The target was a DUF3606 domain-containing protein from Pedobacter: MENLNPTTAIQDEIILLSEETDRNYWANRLGVSSEVLKSAVRATRCITLQQITTYLSQQKKKLSVPNS

The starting antibody Fv, with heavy (HC) and light (LC) chains each numbered sequentially: VH: QVQLVESGGGVVRPGRSLRLSCAASGFTFSSYDMNWVRQAPGKGLEWVAYIDYDGDVKYYRDSVKGRFTISRDDSKNTLYLQMNSLRTEDTAVYYCAREIIIIDSRGNYLNWLDVWGLGTTVTVSS VL: DIVMTQSPLSLSVTPGEPASISCRSSQSAELIPNPDNFDWYLQKPGHSPQLLIYLVSNRFSGVPDRFSGSGSGTEYTLKISRVEAEDVGVYYCMQWFNALPTFGQGTKLEIK

Predicted complex (target, then binder):
């Protein structure tokens, strides 16, 4: 998984969900669907980029955990 | 003023189906996420299903997944729960509940069930 | 399935005395950056449930400071420092597990 460079990335940026264009922007930026984005916000009760990126990374790890 | 009214409950045998309805009034229904919550006789509350305001996201408790379908018709201000393959353990009073979202003073995304109906009774017995 | 177990299920308290309600989860909420996804609701007689405490310890707007919440992992506690007559009702703990809320079975609080 490729993350934004922390030293150059917007670490504390707030994810805006109120308008369709905002949802589309953030979904595209995070490489997920709008449904996955809304689900992540609901699951975490968090709206910062860092928190949502952490959650999404954990979800990918969970799904890609090999036969262990 | 803000009101949710459930209907469609009844007594049915296991394996049958029921469709619950929840009529909303006094608010802009299409702007709110909605939930079904049930309460079995002598028991506490049990969340059943969720649908977001535009219907993109749906969640179900594991015990009803594949059997129940939540849906909404915003033109009729109505929430639905289609319940198939009913089991005796589905016996409960079923409530619809509106979910509200705010950002608290600390920037946390807060959601809770703020408006509830009076419920409709579903009894599954042989 | 996640089970939330409340203790006690019924509580009778003399006005002015403290009360304590515990809630234990059968499973820790894993895989969330906010492990504090735990709330308390109060359902007063004849009313719908109302949010009391959110994110473990934060009082919702208008909730008196005699209510406090604490806990982590699988163990959570709601305390009322001095019970008043208006506090009667059924208290539910609720934990969010991957966007799925799970309620406890409820604790009925009554006045002696």

All structures and binding effects described here were predicted, not measured.

Trial 1 made HC G107Y in CDR-H3, where glycine had only grazed target I47. The predicted outcome for engagement of the target was an improvement. Tyrosine lay against target I14 and I47 and formed a backbone-to-backbone hydrogen bond with I47. Its ring probably helped by covering these hydrophobic loop residues, which glycine could not do. The edit was carried forward.

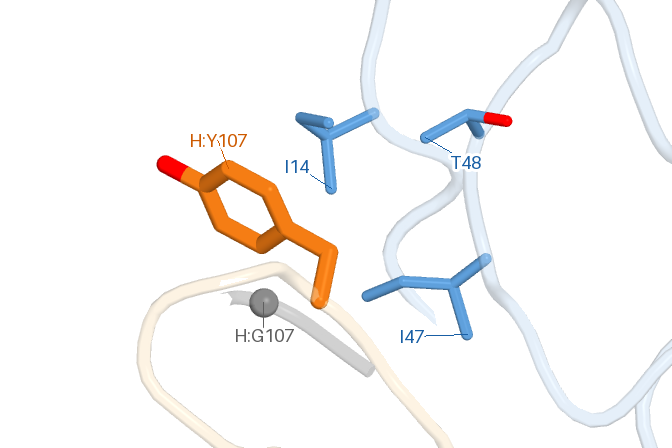
HC G107Y beside target I14, I47 and T48, with the old side chain gray, the new one orange and target residues blue. Each close-up shows one of several predicted models, with close polar atoms joined by dashes; some don't hold up in repeat predictions, and the text doesn't count them.

Trial 2 made LC W96L in CDR-L3, replacing a tryptophan in faint contact with target R42 and R45. With this edit, the binder was predicted to grip worse than the best design so far. Leucine packed against R45 and made a backbone hydrogen bond to it, but HC Y50 and HC Y109 lost their hydrogen bonds to R42. Those contacts alone did not settle the cause, and the edit was dropped.

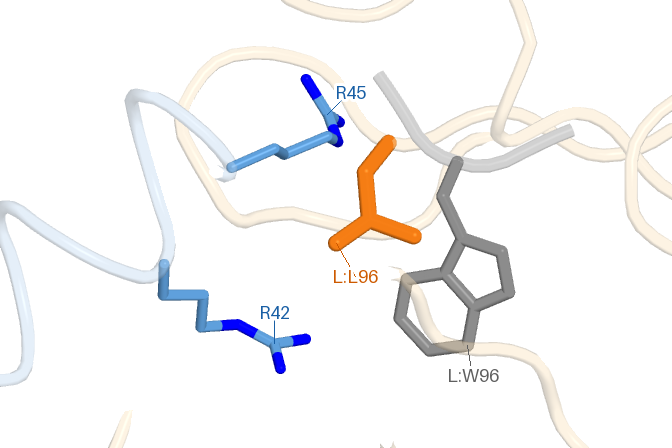
LC W96L with target R42 and R45.

Trial 3 made HC D52Y in CDR-H2, where aspartate formed a salt bridge with target K38. Predicted affinity was reduced. Tyrosine still touched K38 but could not pair with its charge, suggesting that packing was a poor substitute for an acid here. The aspartate stayed.

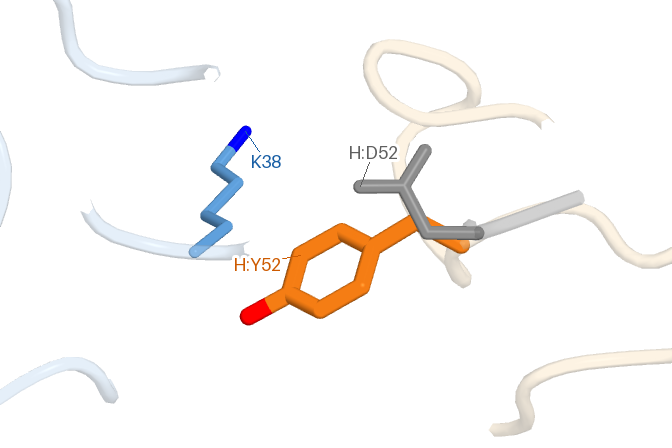
HC D52Y with target K38.

Trial 4 combined LC N98Q and LC A99E in CDR-L3. The asparagine had touched target A43 and made a backbone hydrogen bond to R45, while the alanine had made both kinds of contact with target R42. The modelled outcome was essentially no change. Glutamine kept the R45 bond, and glutamate rested against R42 and A43 without the backbone bond or a salt bridge. HC D33 gained a bridge to R42, so gains and losses may have cancelled. Neither edit was kept.

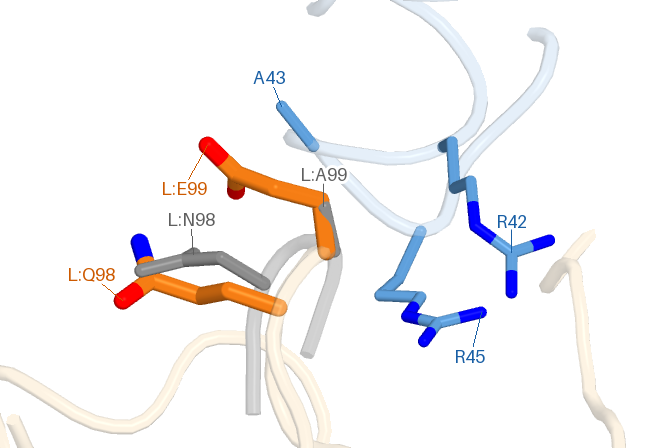
LC N98Q and LC A99E with target R42, A43 and R45.

Trial 5 paired HC N108D with HC Y109H in CDR-H3. The asparagine had brushed target R45 and C46. The tyrosine had packed against target V41, R42 and R45, hydrogen bonding to R42 and, backbone to backbone, to R45. With these edits, the binder was predicted to grip far worse. No reliable bound structure emerged, neither edit could be singled out, and both were discarded.

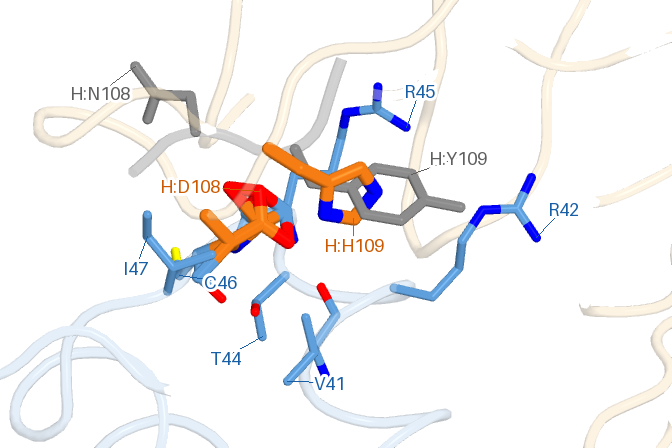
HC N108D and HC Y109H with target V41, R42, T44, R45, C46 and I47.

Trial 6 made HC Y53W in CDR-H2, where tyrosine hydrogen bonded to target R23 and touched both R23 and K38. Computed affinity fell. Tryptophan retained only the packing against R23, perhaps because its larger ring fitted this spot less well. The tyrosine stayed.

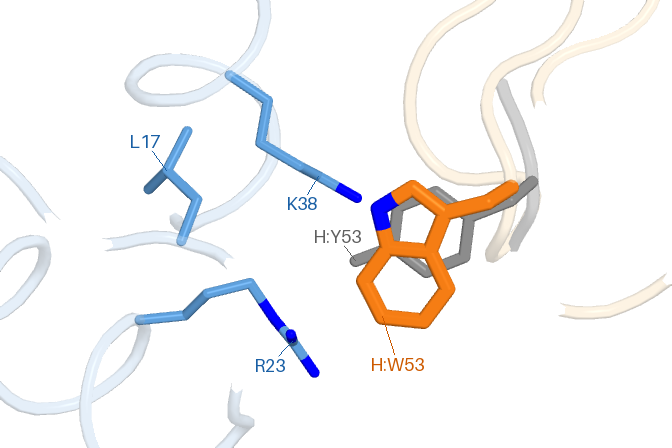
HC Y53W with target L17, R23 and K38.

Trial 7 combined LC N34S in CDR-L1 with LC A99I. The asparagine had hydrogen bonded to the backbone of target R45, and the alanine had held target R42 through packing and a backbone bond. The predicted effect on engagement was negligible. Serine now touched R45 and isoleucine touched target A43. New bonds from HC D33 to R42 and LC W96 to R45 may have offset those lost. Neither edit was retained.

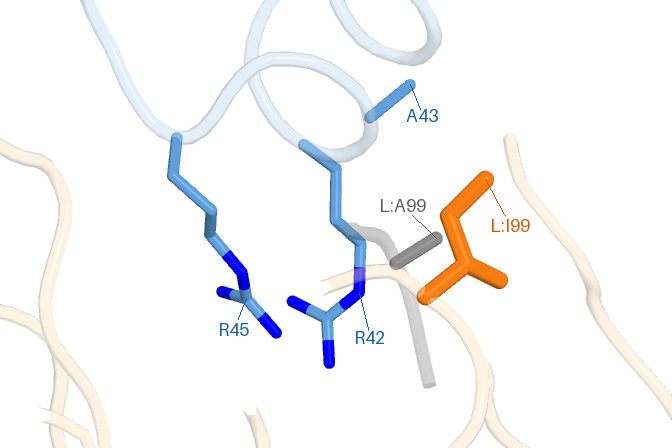
LC A99I with target R42, A43 and R45.

Trial 8 made HC N111S in CDR-H3 together with LC W96S. The asparagine had hydrogen bonded to target R45, while the tryptophan had only skimmed R42 and R45. With the pair, the binder was predicted to grip better. Both serines hydrogen bonded to R45, LC S96 by a backbone bond, and HC E99 gained a salt bridge to it. Smaller side chains may have let the arginine reach that acid, although neither edit was tested alone. The two R42 hydrogen bonds lost in trial 2 vanished here too, so losing them was not necessarily decisive. This became the best design so far.

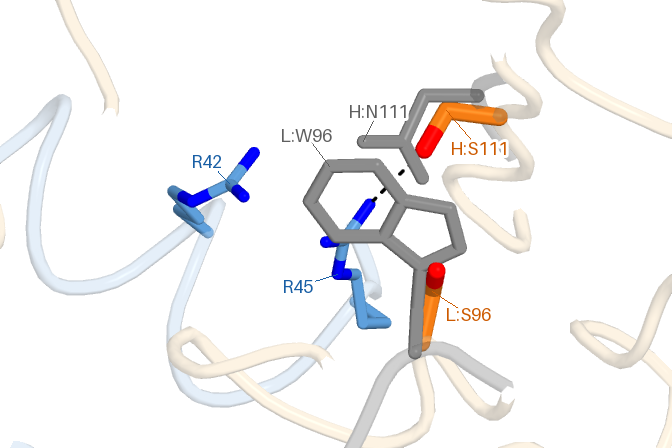
HC N111S and LC W96S with target R42 and R45.

Trial 9 made HC Y50D in CDR-H2, where the ring lay against target R42. The predicted outcome was a large loss. Aspartate formed a salt bridge with R42, but HC E99 lost its own, and HC Y53 lost its hydrogen bond to target R23. The new acid may have diverted the arginine from its existing partner while removing the ring that supported it. The edit was dropped.

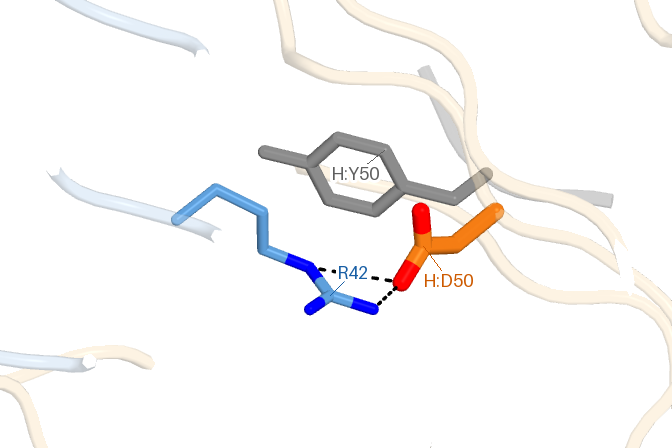
HC Y50D with target R42.

Trial 10 made HC E99D in CDR-H3, shortening the glutamate that bridged target R42 and R45. The modelled grip was far worse, and the binder could not be placed with confidence. Because the charge was conserved, reach probably mattered: aspartate is one methylene group shorter. The glutamate stayed.

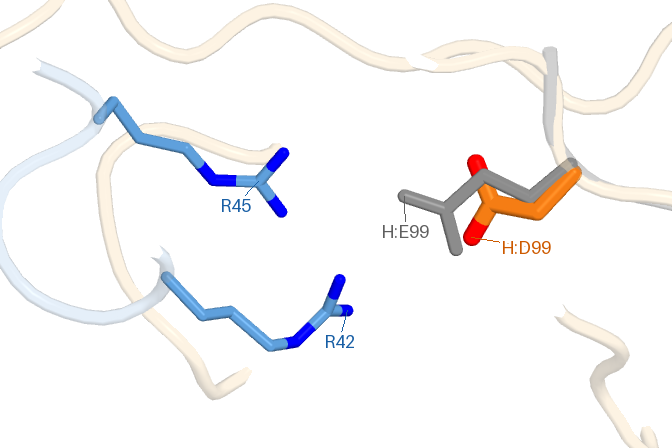
HC E99D laid onto the earlier design's pose, with target R42 and R45.

Trial 11 paired HC Y53K with LC A99E. The tyrosine had hydrogen bonded to target R23, and the alanine had touched target R42 and A43, with a backbone bond to R42. Predicted affinity was about unchanged. Lysine put a positive charge near R23, glutamate kept the alanine's packing, and HC E99 lost its bridge to target R45. The contacts did not explain why this was tolerated. Neither edit was kept.

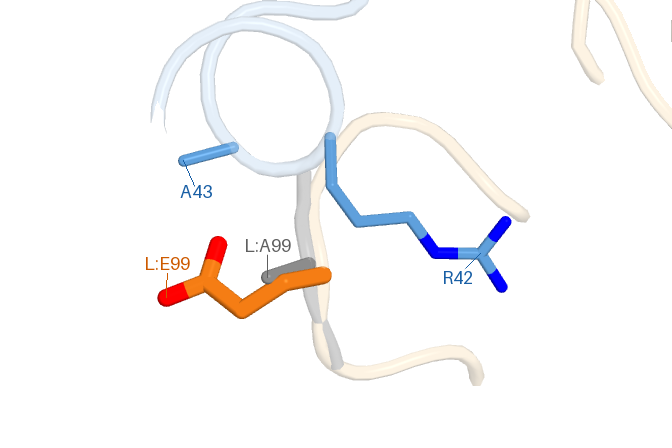
LC A99E with target R42 and A43.

Trial 12 made HC Y109V, where tyrosine lay against target V41 and R45 and shared a backbone-to-backbone hydrogen bond with R45. The computed outcome was an improvement. Valine preserved that bond and packed against target R45 and C46. Its compact, branched side chain favors an extended backbone, which may have suited pairing with this target loop. The edit joined the best design so far.

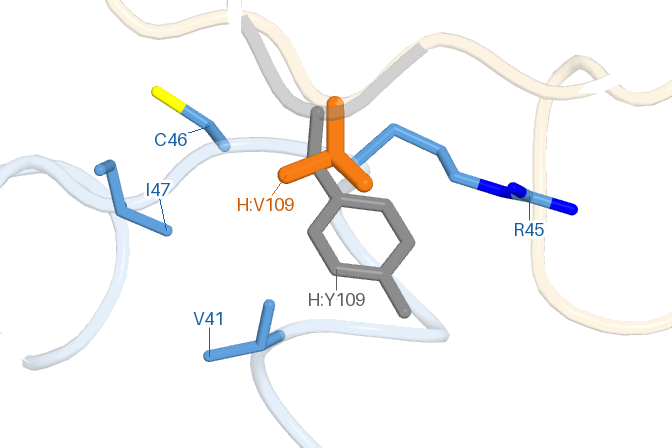
HC Y109V with target V41, R45, C46 and I47.

Trial 13 made HC E99W, replacing the acid paired with target R42 and R45. With this edit, the binder was expected to grip far worse. No dependable pose was found, but a bulky, neutral ring presumably could not satisfy two positive charges. The edit was discarded.

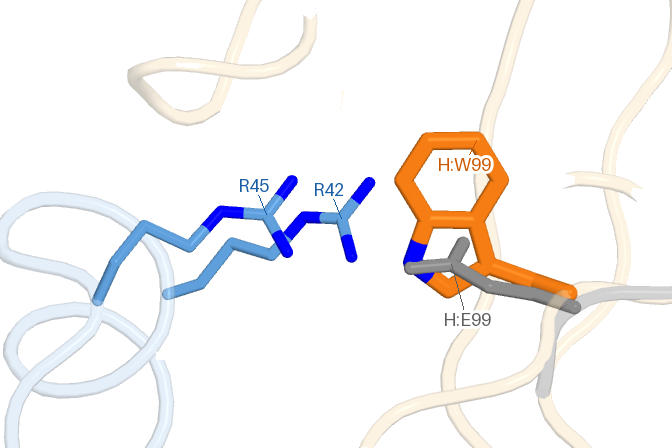
HC E99W laid onto the earlier design's pose, with target R42 and R45.

Trial 14 made HC Y50H at the tyrosine resting against target R42. Modelled affinity stayed about the same. Histidine kept the packing and added a hydrogen bond to R42, suggesting that a smaller ring could provide similar support and that the extra bond added little. The edit was not adopted.

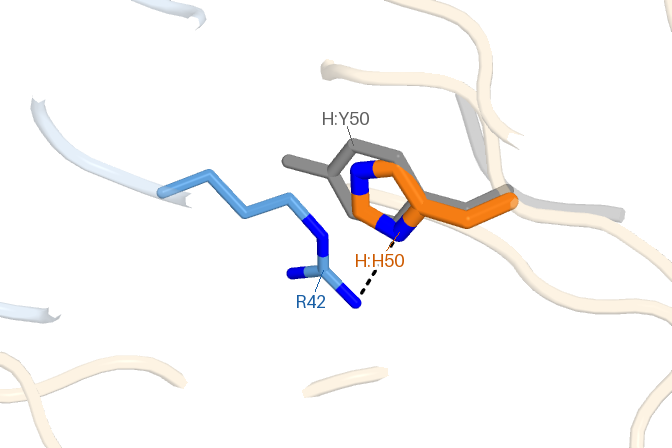
HC Y50H with target R42.

Trial 15 made LC N34Q, lengthening an asparagine that by now scarcely reached target R45. The predicted outcome was no real change. Glutamine packed against R45, while HC E99 lost its salt bridge to that arginine, possibly an even trade. The asparagine stayed.

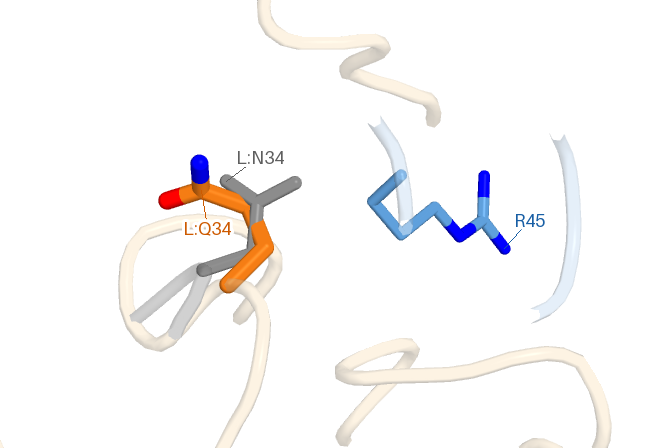
LC N34Q with target R45.

Trial 16 made HC Y50F, removing the hydroxyl from the ring beside target R42. The binder was predicted to grip about as well as the best design so far. Phenylalanine preserved the packing, which, together with the histidine and aspartate results, pointed to the ring as the useful feature. The tyrosine was retained.

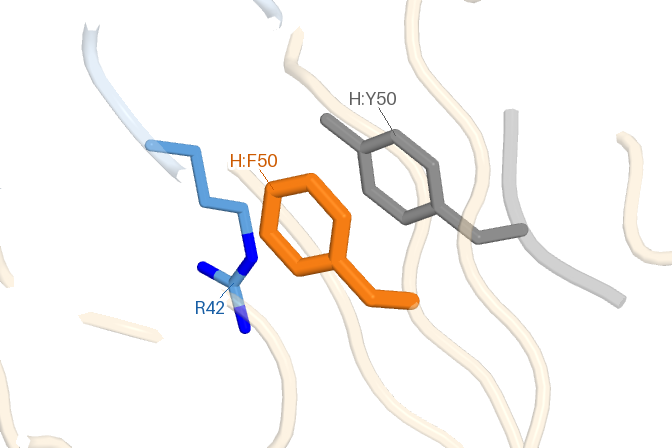
HC Y50F with target R42.

Trial 17 combined HC Y59F in CDR-H2 with HC E99R. The tyrosine had touched target R42 and hydrogen bonded to the backbone of S39, while the glutamate had bridged target R42 and R45. Predicted affinity was sharply reduced, and no trustworthy complex emerged. Repulsion among three arginines was a plausible cause, given the other HC E99 variants, but the two edits were not separated. Both were dropped.

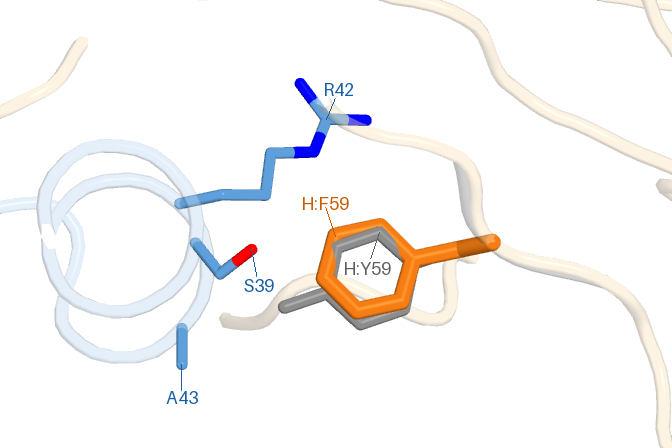
HC Y59F laid onto the earlier design's pose, with target S39, R42 and A43.

Trial 18 paired HC D56E in CDR-H2 with HC E99W. The aspartate had packed against target K38 and formed a salt bridge with it, and the glutamate had paired with target R42 and R45. The computed outcome was a large loss. HC E56 kept the K38 bridge and added hydrogen bonds to target S34 and the backbone of E35, but tryptophan hardly met either arginine. Since HC E99W alone had fared similarly, the missing bridges probably dominated. Neither edit was kept.

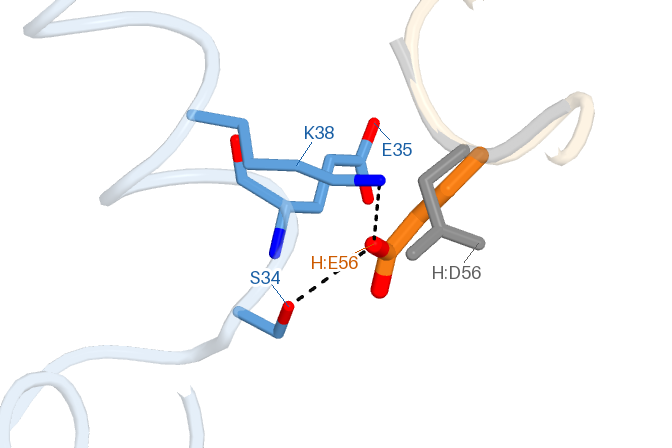
HC D56E with target S34, E35 and K38.

The best design overall came from trial 12 and carried HC G107Y, HC Y109V, HC N111S and LC W96S. It was predicted to bind far better than the start, with moderate confidence in its modelled interface.

Its sequence: VH: QVQLVESGGGVVRPGRSLRLSCAASGFTFSSYDMNWVRQAPGKGLEWVAYIDYDGDVKYYRDSVKGRFTISRDDSKNTLYLQMNSLRTEDTAVYYCAREIIIIDSRYNVLSWLDVWGLGTTVTVSS VL: DIVMTQSPLSLSVTPGEPASISCRSSQSAELIPNPDNFDWYLQKPGHSPQLLIYLVSNRFSGVPDRFSGSGSGTEYTLKISRVEAEDVGVYYCMQSFNALPTFGQGTKLEIK

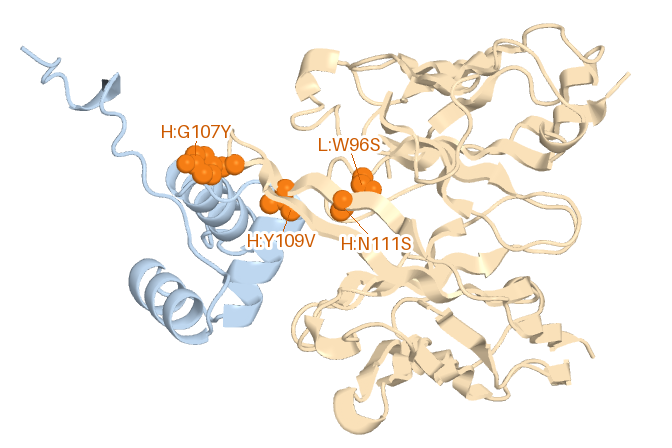
The whole final complex, with the target pale blue, the binder pale orange and side chains that differ from the start as orange spheres.

Taken together, the predictions favored a binder organized around the target's positive charges. The clearest preference was for glutamate at HC 99, long enough to reach target R42 and R45. A ring at HC 50 supported R42, with tyrosine, phenylalanine and histidine about equal. Aspartates at HC 52, 54 and 56 met target K38, although HC 54 was never varied. Along the target loop containing R45 and I47, the models favored tyrosine at HC 107 and valine at HC 109, both paired backbone to backbone, and serines together at HC 111 and LC 96.

The predictions argued against shortening or removing the acid at HC 99, and against aspartate at HC 50, tyrosine at HC 52, tryptophan at HC 53, leucine at LC 96 and the pairing of HC N108D with HC Y109H. The edits tried at LC 34, 98 and 99 made little predicted difference.